# Tuning a helical minibinder against a Pseudomonas Rop protein

The target is a Rop family plasmid primer RNA-binding protein from Pseudomonas: MLNAPQIKQQLQVMGDLIQDMANVLEDGADDAPLAFFEACEDLQLQVTQLMHATFLAVQQKPEPKL

The starting minibinder has 82 residues: NNKAKINLLKMILKILKILQKKLKVLLKLVKKAAKKSGSKIIIKLKKKVKKIAKTIKNFMKTVKKMLKEVEKELEAEEAAAQ

This is the structural model for those sequences.
Amino acid sequence: MLNAPQIKQQLQVMGDLIQDMANVLEDGADDAPLAFFEACEDLQLQVTQLMHATFLAVQQKPEPKL
Amino acid sequence: NNKAKINLLKMILKILKILQKKLKVLLKLVKKAAKKSGSKIIIKLKKKVKKIAKTIKNFMKTVKKMLKEVEKELEAEEAAAQ
């Protein structure tokens, strides 16, 4: 379930990915394009996961039935 | 409950706004790199950053709509309880 600690953790993860991408550009290592691309894909996945978790969290919880 | 949903949506909106600001700075950096290099690879990376920024912008619009809808539901609940 999405809650305040999880949301803060998600911000930290996505913020770190953005910083990693900026660092990779400044470093200019031979593998910079690959490292940047991988961080982009991970960031896109994190955004998609947050969108799905947000949708689920807004739905009303039914009482357990079993 | 609707109050909990509102608090959650407001927090998510705050996070998305912070991410949007960080991505705007990153996009400036990658645009400078693309201009300097002219590399097809760097230009493709610029396009990916732009897509992510647009996705976050659209997600923020969706969250704002959800927030308005839940706020209306809360008002109706409170009115019915009076």

The site is a long, mostly hydrophobic surface on the target's helices. The binder's first helix runs past target I7, L11, I18 and L25, and its second past target F36, V47, L50 and F55. All structures and binding effects here are computed, not measured.

## I to V at position 56

Q: Would you expect I to V at position 56 to help engagement?

A: No, predicted engagement seems unaffected. In the binder's second helix, valine reaches target V47 as isoleucine does, so the extra carbon appears dispensable. The starting design remains the current lead.

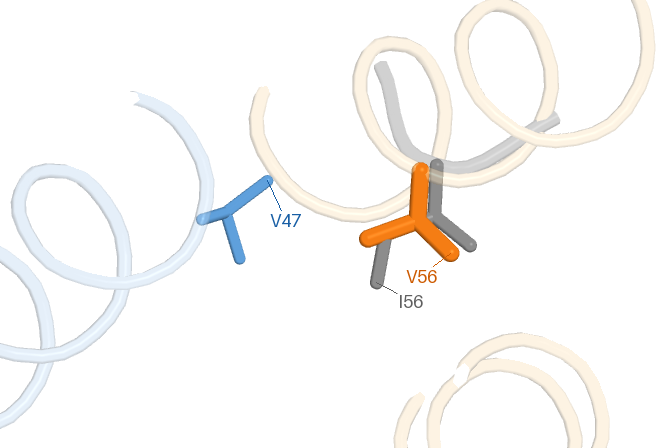
I to V at position 56 beside target V47, with the old side chain gray, the new orange and target residues blue. The close-ups each come from a single predicted structure, whose polar contacts are dashed; the text follows the consensus of the predictions, so the two can differ.

## K to Y at position 5

Q: Give me a call on K to Y at position 5: keep, cut, or indifferent?

A: Indifferent; modelled binding is flat. Early in the first helix, K5 rests against target V58 and hydrogen-bonds to its backbone. Tyrosine instead bonds to the backbone of target A57 and Q60 and touches A57 and P62. It looks like an even trade, and K5 stays.

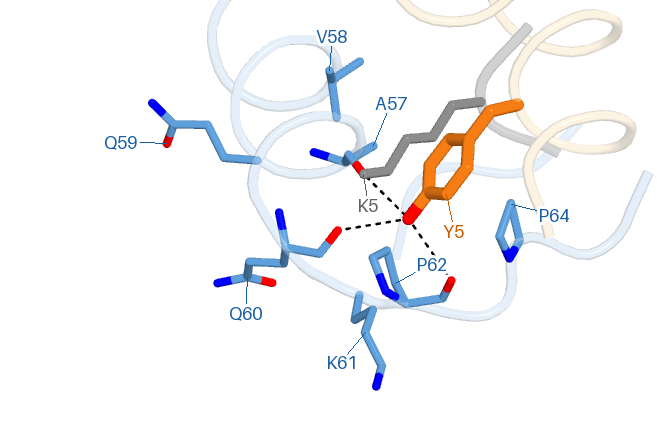
K to Y at position 5, near target A57, V58, Q60 and P62.

## I to K at position 18

Q: Does I to K at position 18 help or hurt?

A: Neither, by prediction. The binder's I18 touches target L11, while lysine finds no lasting partner, suggesting that this first-helix contact contributes little. The current lead stands.

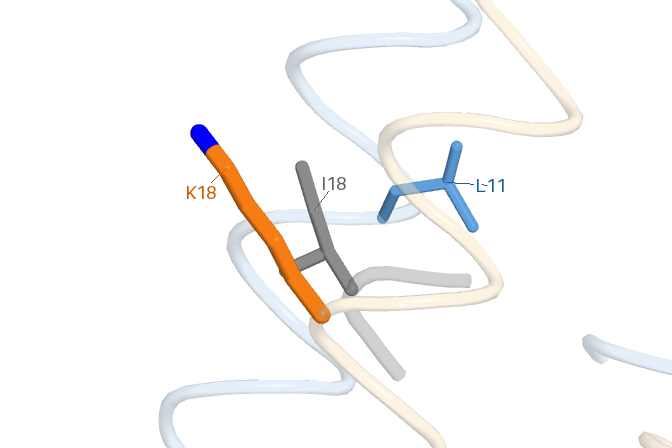
I to K at position 18, near target L11.

## L to V at position 8, M to V at position 66

Q: Do L to V at position 8 and M to V at position 66 make a better binder?

A: No, a far worse one in the prediction. Binder L8 covers target L2 and I7, and binder M66 meets target F55. Valine is shorter and less comfortable in helices, which may matter at either position, but the mutant cannot be placed reliably on the target. Both substitutions are dropped.

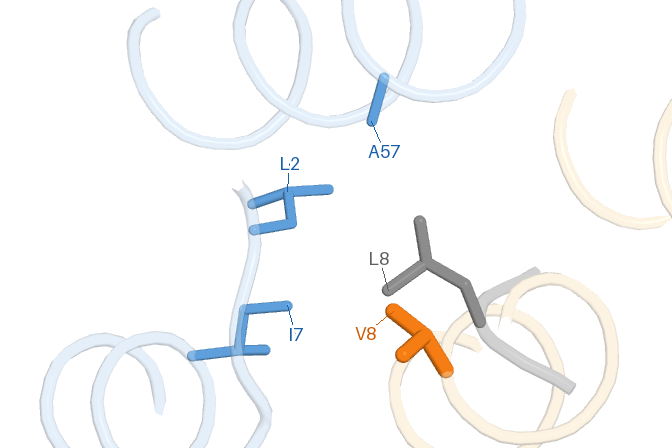
L to V at position 8, near target L2, I7 and A57.

## L to G at position 9

Q: Would you expect L to G at position 9 to help engagement?

A: No, it is expected to hinder it. Binder L9 leans on target V58. Glycine removes that side chain and may loosen the first helix, though how this mutant sits is uncertain. L9 stays.

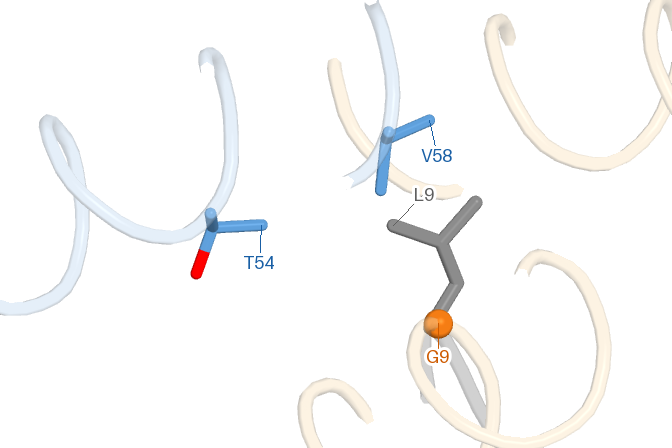
L to G at position 9, near target T54 and V58.

## K to H at position 5, F to M at position 59

Q: K to H at position 5 with F to M at position 59: keep, cut, or indifferent?

A: Cut; predicted binding worsens sharply, and no dependable arrangement emerges. In the current lead, K5 holds target V58 and F59 lies against target L50 and M51. Losing the broad aromatic ring is a plausible cause, but histidine could share the blame.

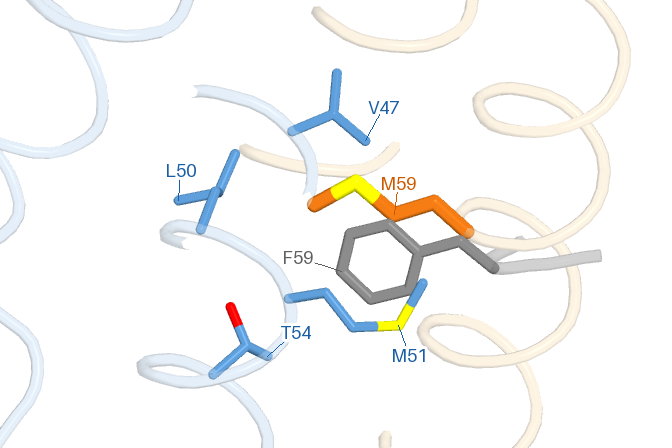
F to M at position 59, near target V47, L50, M51 and T54.

## L to W at position 19, F to I at position 59

Q: Does L to W at position 19 with F to I at position 59 help or hurt?

A: It hurts predicted binding badly. Tryptophan may crowd the space binder L19 fills beside target L11 and M14, while isoleucine may cover target L50 and M51 less well than a ring. The modelled complex is too uncertain to settle this, and neither substitution is kept.

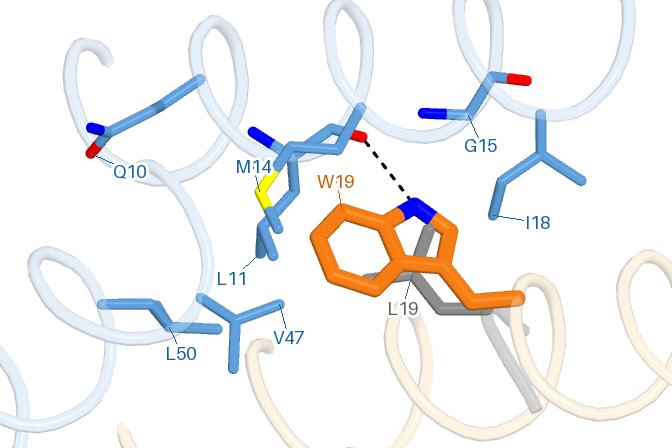
L to W at position 19, near target L11, M14, I18, V47 and L50.

## K to H at position 22

Q: Does K to H at position 22 make a better binder?

A: No, it is predicted to be about the same. Midway along the first helix, K22 touches target G15 and I18. Histidine retains the contact with target I18, which may be enough. K22 stays.

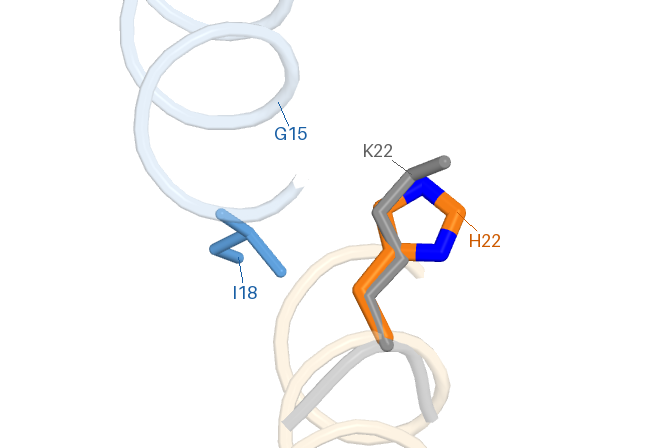
K to H at position 22, near target G15 and I18.

## M to A at position 66

Q: Would you expect M to A at position 66 to help engagement?

A: No, modelled engagement weakens. Methionine extends from the second helix to target F55, whereas alanine makes no consistent contact. The ring seems to need a partner with reach, and M66 stays.

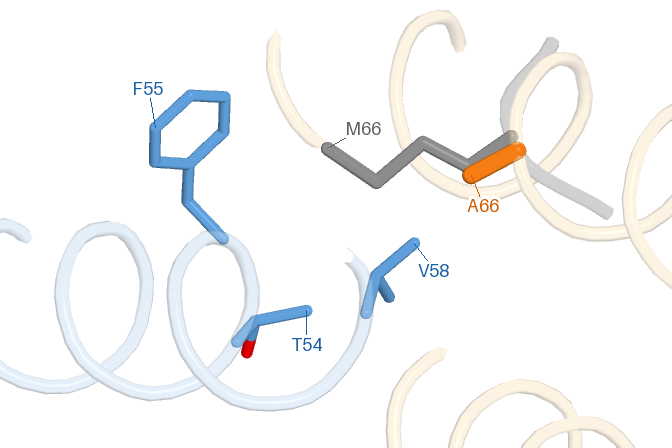
M to A at position 66, near target T54, F55 and V58.

## A to I at position 33

Q: Your call on A to I at position 33: keep, cut, or indifferent?

A: Keep; predicted binding improves greatly. Near the end of the first helix, A33 only grazes target L25. Isoleucine settles against it, probably burying hydrophobic surface that a methyl group leaves open. This mutant becomes the current lead.

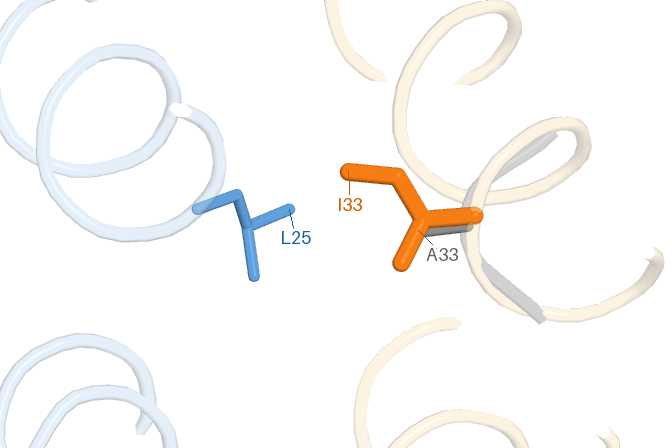
A to I at position 33, beside target L25.

## N to V at position 2, V to L at position 49

Q: Does N to V at position 2 with V to L at position 49 help or hurt?

A: It hurts, with a large predicted loss. Binder position 2 has no stable target contact either way. Binder V49 sits against target F36, while leucine merely brushes target M21, F36 and C40. Poorer fit there is the likelier cause, though it is not isolated. Both are discarded.

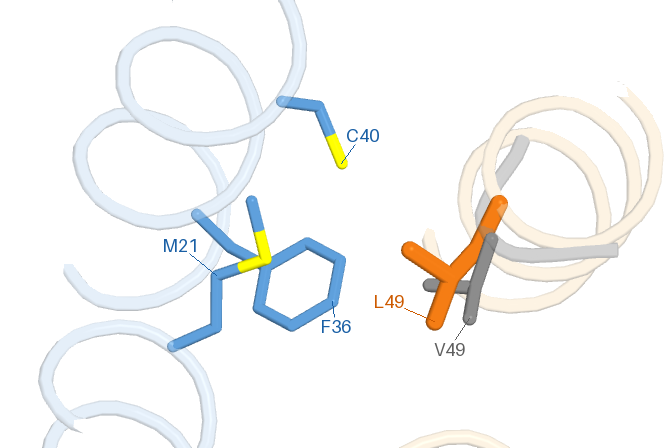
V to L at position 49, near target M21, F36 and C40.

## V to L at position 30, L to F at position 45

Q: Do V to L at position 30 and L to F at position 45 make a better binder?

A: No, a worse one as modelled. Binder position 30 still meets target L25 and F36, and position 45 keeps target P33 and F36 but loses F37. Two larger side chains may fit awkwardly around the same ring. The current lead is unchanged.

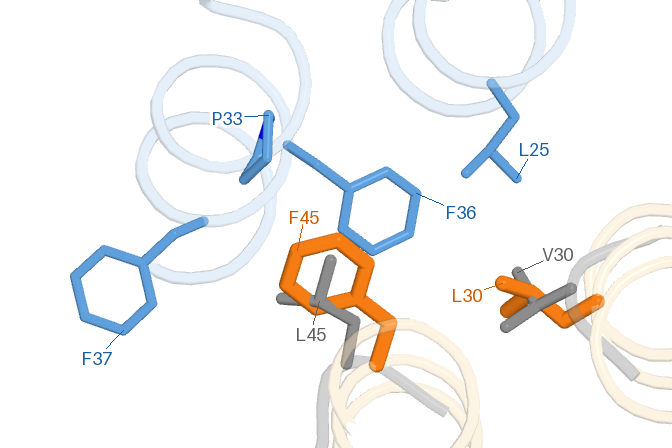
L to F at position 45 and V to L at position 30, near target L25, P33, F36 and F37.

## K to N at position 28

Q: Would you expect K to N at position 28 to help engagement?

A: No, it is predicted to hinder it. Neither residue steadily touches the target, so contacts do not explain this. Asparagine's weaker preference for helices is one possibility. K28 stays.

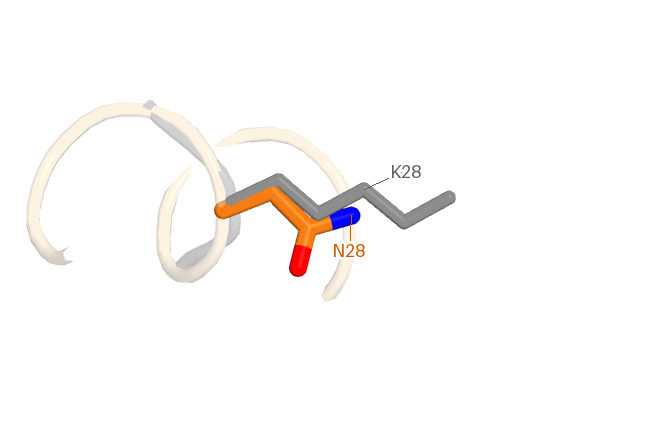
K to N at position 28, with no target residue close enough to draw.

## K to A at position 5, F to L at position 59

Q: K to A at position 5 with F to L at position 59: keep, cut, or indifferent?

A: Cut; computed binding falls steeply, and the mutant's placement is unclear. In the current lead, K5 hydrogen-bonds to the backbone of target V58 and Q60, which alanine's side chain cannot do. Binder F59 spans target L50, M51 and T54. Every mutant lacking that ring fares far worse, hinting that it matters, but each carries a second substitution.

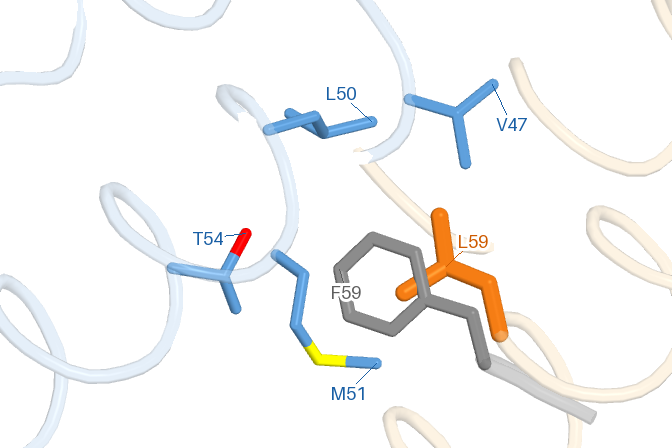
F to L at position 59, near target V47, L50, M51 and T54.

## L to W at position 19, I to V at position 56

Q: Does L to W at position 19 with I to V at position 56 help or hurt?

A: It hurts heavily in the prediction. Tryptophan keeps target L11 and M14 and adds V47 and L50, while valine still meets target V47. Elsewhere, binder V30 loses target L25, binder I41 loses target P33, and binder K48 loses a salt bridge to target E41. Since the valine alone is neutral in the starting design, the bulky tryptophan probably unsettles the wider fit. Neither is carried forward.

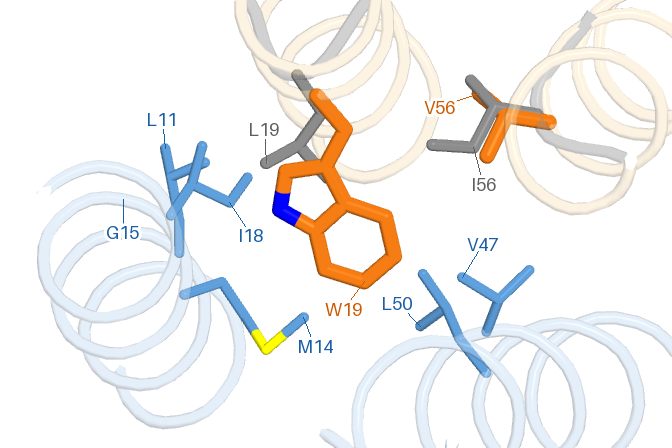
L to W at position 19 and I to V at position 56, near target L11, M14, V47 and L50.

## I to D at position 15, K to A at position 36

Q: Do I to D at position 15 and K to A at position 36 make a better binder?

A: Yes, they are predicted to. Binder I15 touches target I7 and L11; aspartate gives up I7, keeps L11 and forms a salt bridge with target K8. Nearby, binder M11 shifts from target A4 to K8, and binder I18 and L19 let go of target L11. Binder position 36 has no steady contact before or after. The charge pair is an appealing explanation, though neither substitution is tested alone. Both join the current lead.

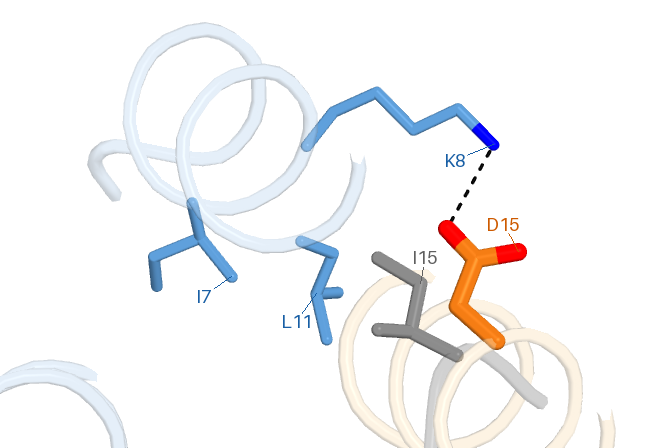
I to D at position 15, near target I7, K8 and L11.

## What this target wants

The best design combines A to I at position 33, I to D at position 15 and K to A at position 36. Its interface is confidently modelled, and its predicted binding is far better than the starting design's.

Its sequence is: NNKAKINLLKMILKDLKILQKKLKVLLKLVKKIAKASGSKIIIKLKKKVKKIAKTIKNFMKTVKKMLKEVEKELEAEEAAAQ

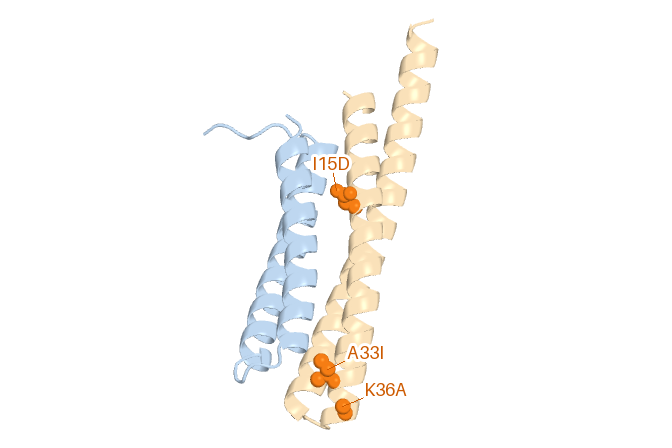
The final complex, with the target pale blue, the binder pale orange and side chains that differ from the start as orange spheres.

The predictions favor a long hydrophobic face across both binder helices, with side chains sized to fit. The clearest gain comes from isoleucine at position 33 against target L25. Single substitutions also support leucine at 9 against target V58 and a long nonpolar residue at 66 against target F55. Paired substitutions suggest, less firmly, keeping the binder's aromatic F59 and its aliphatic L8, L19, V30, L45 and V49.

Alongside that face, the favored design matches charges: binder D15 with target K8, and binder K48 with target E41. Binder positions 5, 18, 22 and 56 each tolerate the one substitution tried there alone.

The predictions argue against glycine at binder position 9, alanine at 66 and asparagine at 28, even though the last makes no steady contact. More tentatively, they discourage extra bulk at 19, 30, 45 and 49. A larger side chain appears most useful where the existing one falls just short of the target.